Computed Mutations of a Minibinder against a DUF2470 Domain-Containing Protein

The target was a DUF2470 domain-containing protein from Thiohalobacter, and the sequence used may represent only one domain of it. The binder was a minibinder of 80 residues. Binding effects were inferred from computed models of the complex and the scores of their interfaces; nothing was measured.

Target sequence: MSQTQTDTDFLAAEEKARMIEHMNEDHADAVLNYVHAFLGVQAATAARLLDIDRDAMSVEYHTDQGRVLGRIPFTEPLTGKAQIRPVLVEMAKVARQRLGLAVPAPH

Starting binder sequence: MTEIERLRRRLEEATDPEERAFLEAQIALFERMERDGLTDEAIEEFYYIGRTYAKSYEWYRDFIDSVVAFSEELQRRRAQ

Backbone model:
């Protein structure tokens, strides 16, 4: 998936595209959890990450009424690319906690 | 006021050719979404507009907010 190439972006387009692809291919359940937990759309049955910018994730999600776009803001604007992965990981954890899903407790 | 009406009002006042092209591209996308829904073609056009017509981060952010708001508006119409 192509990324925005304007001065508006703090990530190289190729790096952003790989991150988005990884989230959608390997962590689709986390993306759906973000929609359930942060947008409150419990009726969503599938979701995809479309873009990440300084302020938010942009997602699409699917309900029985159709496909919808949503925007999930970060708690604070991101200041650089090093923050993105840790923030997404933390949000995934918070989403699972809010939804009452199992949090792995390996030893 | 609908998102298309909001964009048309902005277009009426815009004088910068790049801003006008950006607003026109957004209106065309929204008319397609209103007619056909959020299709794969609409999503491809969404990416194209963001890459091609948004000349600053502020323009890009405003565009994303507008598309999301319009998508939510269309969903509300379907739920009614």
């Amino acid at each position: 998936m192509s990324q925005t190439q304007t001065d508006t972006d703090f990530l190289a387009a190729e790096e952003k595209a790989r991150m988005i692809e990884h989230m959608n291919e390997d962590h689709a359940d986390a993306v759906l959890n973000y929609v359930h937990a942060f947008l409150g759309v419990q009726a969503a049955t599938a979701a995809r990450l479309l873009d990440i910018d300084r302020d938010a994730m942009s997602v699409e999600y699917h309900t029985d009424q159709g496909r919808v776009l949503g925007r999930i803001p970060f708690t604070e604007p991101l200041t650089g690319k090093a923050q993105i992965r840790p923030v997404l990981v933390e949000m995934a954890k918070v989403a699972r906690q809010r939804l009452g899903l199992a949090v792995p407790a390996p030893h | 006021m609908t998102e298309i009406e909001r964009l048309r009002r902005r277009l009426e006042e815009a004088t910068d050719p790049e801003e006008r092209a950006f607003l026109e591209a957004q209106i065309a996308l929204f008319e397609r979404m209103e007619r056909d829904g959020l299709t794969d073609e609409a999503i491809e056009e969404f990416y194209y507009i963001g890459r091609t017509y948004a000349k600053s981060y502020e323009w890009y952010r405003d565009f994303i907010d507008s598309v999301v708001a319009f998508s939510e508006e269309l969903q509300r119409r379907r739920a009614q």

The site lay across strands and adjoining loops of the target. It combined acidic residues (D51, D53, D55), basic residues (R67, R71) and a nonpolar group (L50, V68, L69). In the starting model, the binder approached it mainly with helices 3 and 4. Binder residues F46 and Y47 lay against the target's L50, while Y57 and Y60 reached its acidic residues. Further along helix 4, V67, V68 and S71 met the target's L69. Each candidate below carried one mutation and was compared with the current lead, which at first was the starting design.

1. The first candidate carried S71V, on helix 4 of the binder. The mutation was strongly disfavored by the calculation, and the starting design remained the current lead. S71 had hydrogen-bonded to the backbone of the target's L69 and rested against that residue. With V71, no reliable placement of the binder was obtained. A likely reason is that valine's nonpolar side chain cannot replace the serine's hydrogen bond.

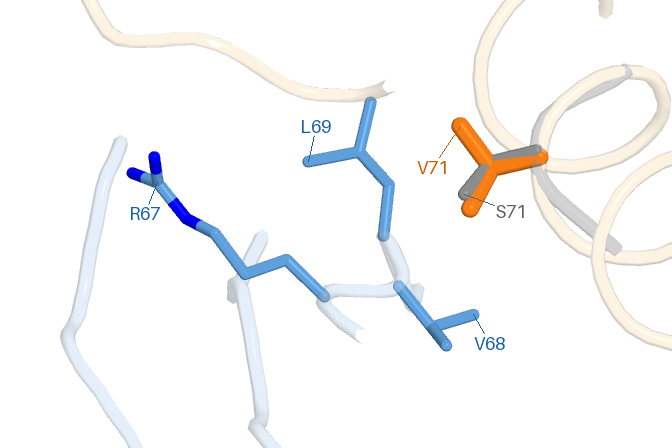
Close-up of S71V laid onto the starting design's pose, with the old side chain in gray, the new one in orange and target residues R67, V68 and L69 in blue. Only one of the repeated predictions is pictured each time, with dashes for its possible hydrogen bonds; the text follows the consensus of the predictions, so the two can differ.

2. In the next candidate, R51L replaced a charged residue on helix 3 of the binder with a nonpolar one. It was predicted to be neutral and was not carried forward. R51 had made no steady contact with the target, and L51 only grazed the target's T4. With so little interface involved before or after, a small effect was unsurprising.

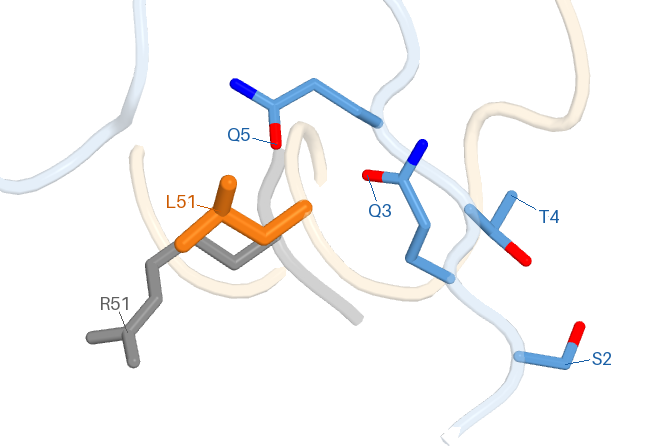
Close-up of R51L, with target residues S2, Q3, T4 and Q5.

3. V68H changed a nonpolar residue on the binder's helix 4, and the candidate was predicted to bind more weakly than the current lead, which was kept. V68 had lain against the target's L69 and G70. H68 retained both contacts and added R71, while the binder's L38 gained contact with the target's E60. Elsewhere, binder residues Y57 and S71 lost their packing against the target's D53 and L69, respectively. The more polar histidine was probably a poorer partner for L69 than valine.

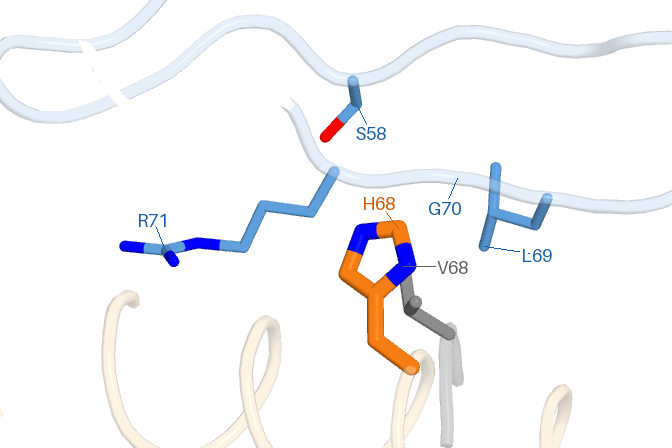
Close-up of V68H, with target residues S58, L69, G70 and R71.

4. Y57R placed a positive charge on helix 4 of the binder. This mutation was predicted to be deleterious, so Y57 was retained. The tyrosine had hydrogen-bonded to the target's D53 and D55 and to the backbone of R54 and D55, while also packing against D53 and R54. R57 instead formed a salt bridge with D55 and touched D7, but it sat near the like charge of the target's R54. The binder's R61 also lost its salt bridge with D55. The new salt bridge probably did not make up for the tyrosine's lost hydrogen bonds.

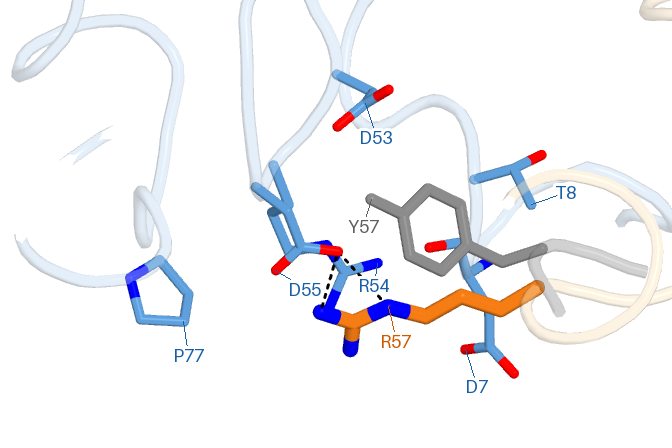
Close-up of Y57R, with target residues D7, T8, D53, R54, D55 and P77.

5. Q75K, near the end of the binder's helix 4, was disfavored by the calculation, and the current lead did not change. Q75 had hydrogen-bonded to the target's T63 and packed against V68. K75 kept the contact with V68 but lost the hydrogen bond, although the binder's E72 gained one to the target's Y61. The added positive charge may have suited this spot less well than a neutral amide, but the contacts do not settle the matter.

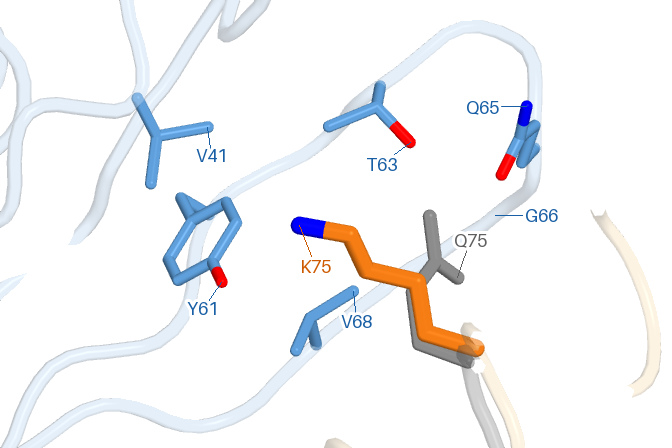
Close-up of Q75K, with target residues V41, Y61, T63, Q65, G66 and V68.

6. Y57W returned to the tyrosine position on helix 4, this time with another aromatic residue. The candidate was predicted to bind more weakly, and the mutation was dropped. W57 still lay against the target's D53 and D55, but none of the tyrosine's hydrogen bonds remained. The binder's R61 again lost its salt bridge with D55. New hydrogen bonds ran from the backbone of the binder's A54 to the target's T4, and from the binder's R78 to the backbone of Q65. Aromatic bulk alone was apparently not enough to replace the tyrosine's polar contacts.

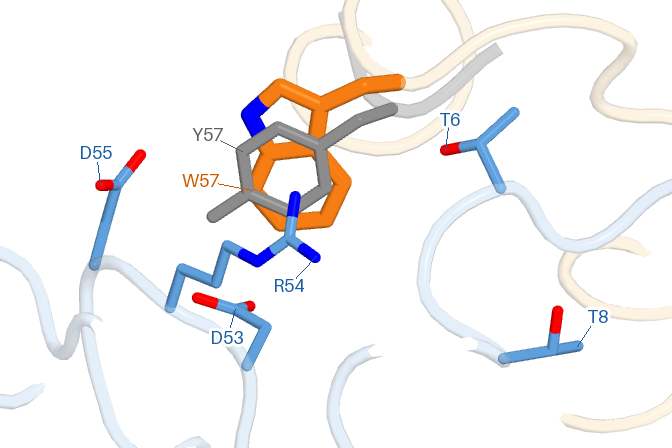
Close-up of Y57W, with target residues T6, T8, D53, R54 and D55.

7. Y47Q exchanged an aromatic residue on helix 3 of the binder for a smaller, polar one. It was predicted to be beneficial, and the candidate became the current lead, with Q47 carried forward. Y47 had both packed against the target's L50 and hydrogen-bonded to its backbone. Q47 gave up the packing but kept the hydrogen bond, and the binder's I43 gained contact with the target's E60. An amide could evidently preserve the polar contact in the model, though the contacts do not fully explain why the change was an improvement.

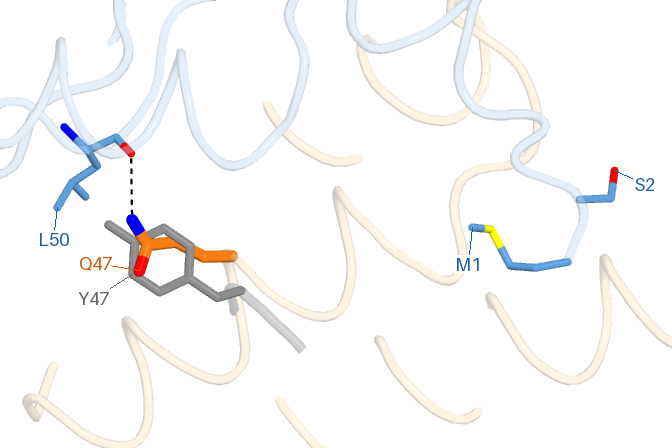
Close-up of Y47Q, with target residues M1, S2 and L50.

8. With Q47 in place, Y60V removed a tyrosine from the binder's helix 4. The calculation disfavored the mutation, and Y60 was kept. The tyrosine had hydrogen-bonded to the target's D51 and packed against D53, whereas V60 made no steady contact with the target. The binder's F46 also moved its packing from the target's L50 to L69. Valine, being smaller and nonpolar, probably could not supply what the tyrosine had offered these acidic residues.

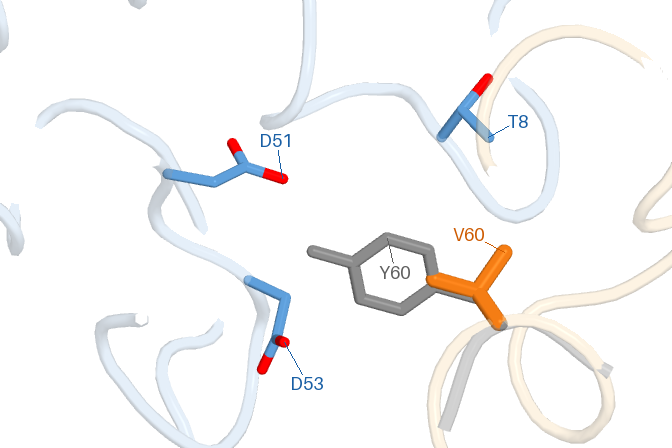
Close-up of Y60V, with target residues T8, D51 and D53.

9. I43W introduced a much larger side chain on helix 3 of the binder. The mutation was predicted to be strongly deleterious, leaving the current lead as it was. I43 had packed against the target's L50 and E60. For W43, the calculation gave no trustworthy arrangement of the complex. The size of tryptophan may have been too much for this part of the interface, although without a dependable model that remains a guess.

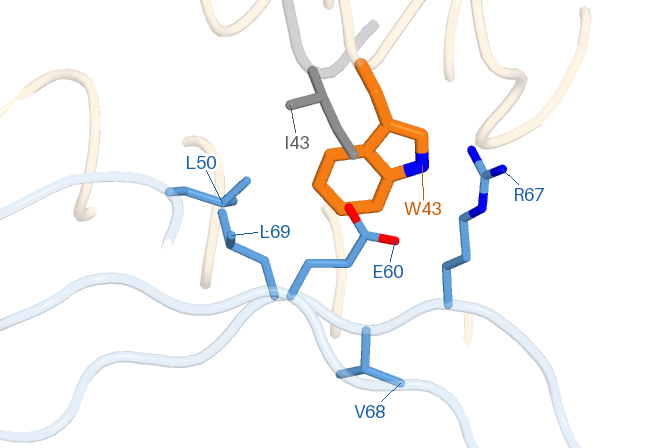
Close-up of I43W, with target residues L50, E60, R67, V68 and L69.

10. E72Q replaced an acidic side chain on the binder's helix 4 with its neutral amide counterpart. The candidate was predicted to bind more tightly and became the current lead, now carrying both Q47 and Q72. E72 had made only marginal contact with the target's V68 and L69, whereas Q72 hydrogen-bonded to the backbone of L69. The binder's F46 also gained packing against L69, and Q75 a hydrogen bond to the target's T63. A neutral polar side chain seemed better suited to this spot than a charged one.

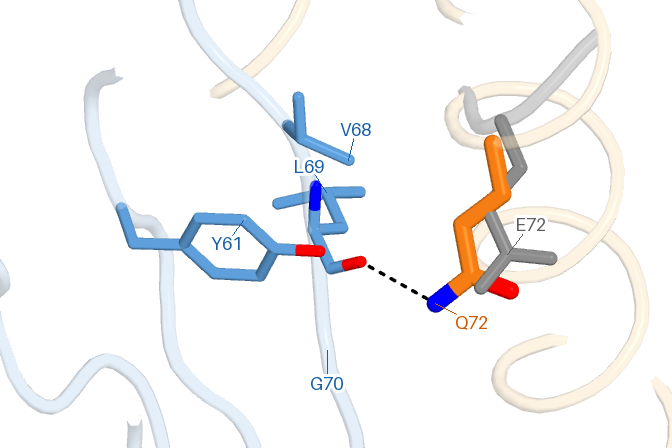
Close-up of E72Q, with target residues Y61, V68, L69 and G70.

11. S56Y enlarged a loop residue of the binder. It was predicted to be harmless but brought no gain, so S56 was retained. The serine had made no steady contact with the target, and Y56 only skimmed the target's T6. The binder's F46 lost its packing against L69. The added ring found little to hold, which fits the small effect.

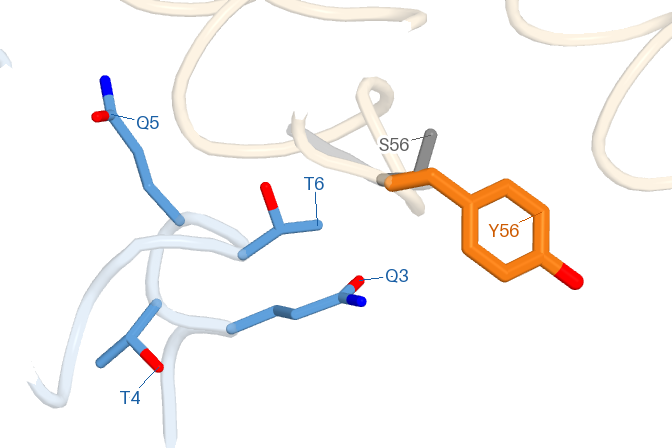
Close-up of S56Y, with target residues Q3, T4, Q5 and T6.

12. S71L tested a second nonpolar side chain at this helix 4 position. It was strongly disfavored by the calculation, and the serine stayed. L71 still packed against the target's L69, but the hydrogen bond from S71 to that residue's backbone was gone. The binder shifted in the model. Its Q72 lost the hydrogen bond to the backbone of L69, Q75 lost the one to T63, and V68 lost contact with G70. As with valine, the missing polar group is a plausible cause, since contact with L69 alone did not preserve the predicted binding.

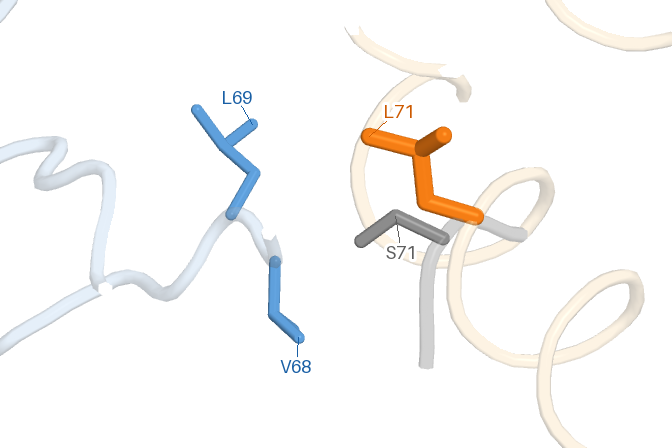
Close-up of S71L, with target residues V68 and L69.

13. Y57S reduced the helix 4 tyrosine to a small polar residue. The candidate was predicted to bind more weakly than the current lead, which kept Y57. The tyrosine had hydrogen-bonded to the target's D53 and D55 and packed against D53, R54 and D55. S57 made no steady contact with the target. The binder's R61 gained a salt bridge with D55, and its V67 gained packing against L69, without offsetting the loss. Serine has a hydroxyl group too, but it was probably too small to reach the target from here.

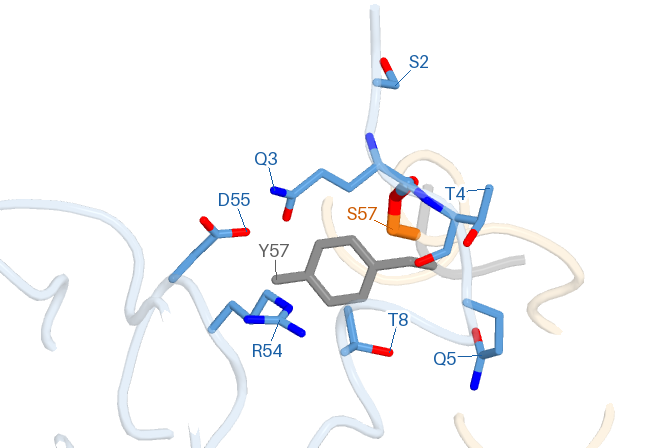
Close-up of Y57S, with target residues S2, Q3, T4, Q5, T8, R54 and D55.

14. G50L added a nonpolar side chain to helix 3 of the binder. The calculation found no meaningful change, and G50 was kept. The glycine had made no steady contact with the target, while L50 of the binder packed against the target's D51. The binder's Y60 gained a hydrogen bond to the target's K16 and V67 gained contact with L69, but F46 lost its packing there. A nonpolar side chain beside an acidic residue would be expected to add little.

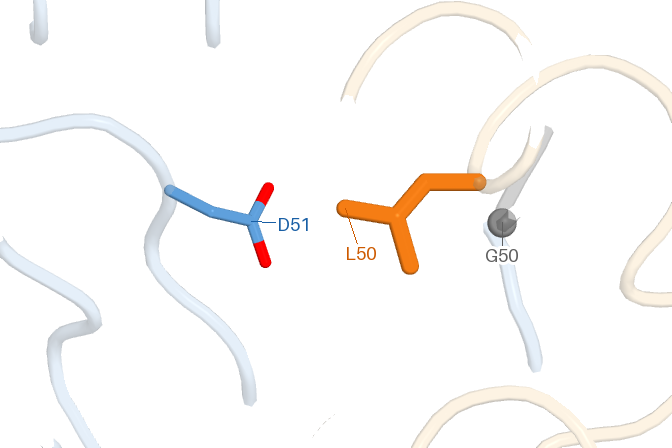
Close-up of G50L, with target residue D51.

15. D40Q neutralized an acidic residue on the binder's helix 3. It was predicted to be neutral and was not adopted. D40 had formed a salt bridge with the target's R67. Q40 made only slight contact with the target's E60 and R67, while the binder's I43 gained packing against R67. The salt bridge therefore appeared to contribute little on balance, perhaps because the new packing compensated for its loss.

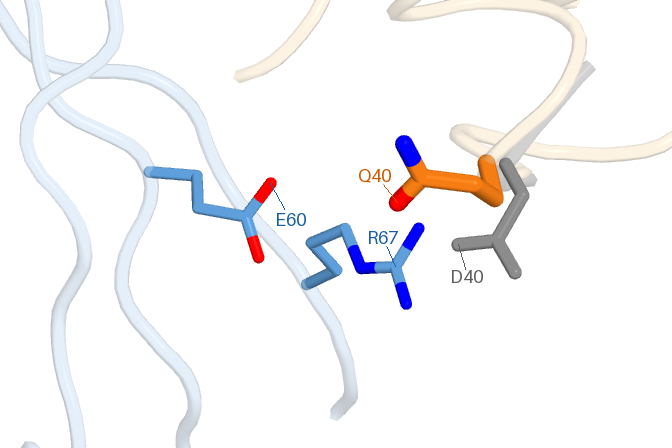
Close-up of D40Q, with target residues E60 and R67.

16. D65S removed another acidic side chain, this one on helix 4 of the binder. The predicted effect was negligible, and D65 remained in the current lead. The aspartate had formed a salt bridge with the target's R71, which S65 barely met. The binder's Q75 also lost its hydrogen bond to T63. The contacts do not explain why these losses cost so little.

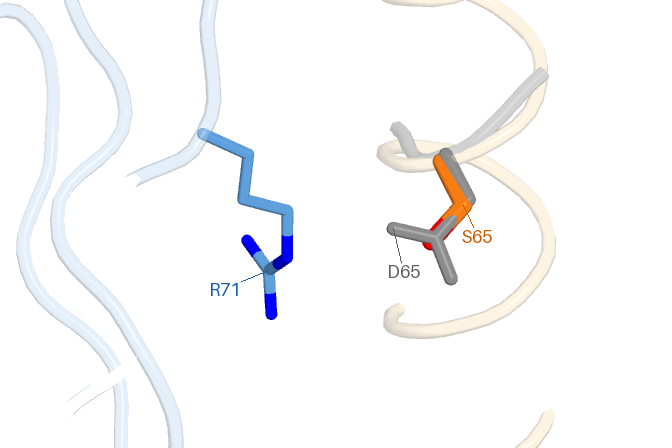
Close-up of D65S, with target residue R71.

17. Q75N shortened the helix 4 amide by one carbon. The candidate was predicted to bind about as well as the current lead, and Q75 was retained. The glutamine had hydrogen-bonded to the target's T63 and packed against Q65 and V68, whereas N75 kept only the contact with V68. Elsewhere, the binder's R61 gained a salt bridge with D55, V68 gained packing against R71, and R78 gained a hydrogen bond to the backbone of R67. These gains may have balanced the losses.

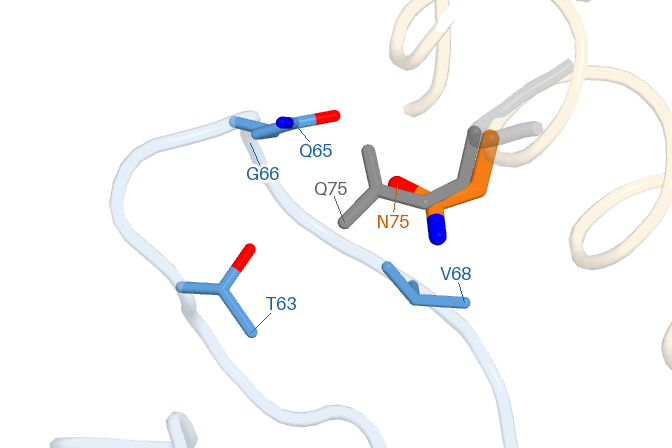
Close-up of Q75N, with target residues T63, Q65, G66 and V68.

18. A54L enlarged a loop residue of the binder. The mutation was predicted to be neutral and was not carried forward. A54 had only brushed the target's T4, and L54 did little more with Q3. The binder's Y60 gained a hydrogen bond to D53. Its R61 gained a salt bridge with D55 but also came near the like charge of the target's R71, and F46 lost its packing against L69. The larger side chain itself gained almost no contact, in keeping with the flat result.

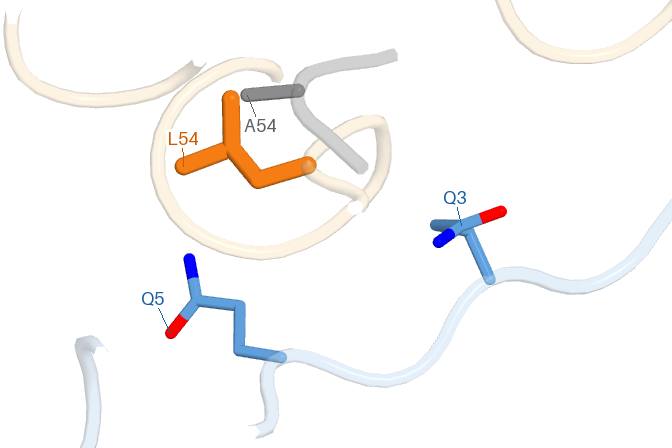
Close-up of A54L, with target residues Q3 and Q5.

The best design overall was therefore the starting binder with Y47Q + E72Q. It was predicted to bind far more tightly than the starting design, with a confidently modelled interface, though whether it binds in reality is unknown.

Final binder sequence: MTEIERLRRRLEEATDPEERAFLEAQIALFERMERDGLTDEAIEEFQYIGRTYAKSYEWYRDFIDSVVAFSQELQRRRAQ

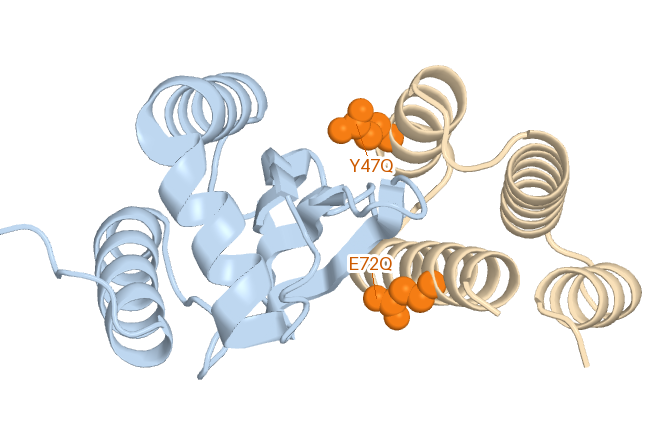
The whole final complex, with the target in pale blue, the binder in pale orange and the side chains that differ from the start shown as orange spheres.

For this target, the predictions favored a binder whose helix 4 carried most of the sensitive contacts. At position 57, they favored a tyrosine, which combined hydrogen bonds with packing around the target's D53, R54 and D55. Arginine, tryptophan and serine each lost those hydrogen bonds and were all disfavored. Tyrosine was also preferred to valine at position 60, beside the target's D51 and D53.

Around the target's L69, the predictions favored a small polar serine at position 71, a neutral amide rather than an acid at 72, and a valine rather than a histidine at 68. Nonpolar replacements at 71 were the ones to avoid, whether or not they still touched L69. On helix 3, glutamine was preferred to tyrosine at 47, where it kept the hydrogen bond to the backbone of the target's L50, and tryptophan at 43 was strongly disfavored.

Other positions were more forgiving. The salt bridges from D40 and D65 to the target's arginines could each be lost with little predicted cost, although their joint loss was not tested. At 75, asparagine was tolerated and lysine was not, but the two were tried in different leads, so the comparison is only suggestive. Larger side chains at the edge positions 50, 54 and 56 brought no predicted benefit. Overall, the calculations favored well-placed polar groups near the target's acidic residues and the backbone of L69 over added bulk or extra charge.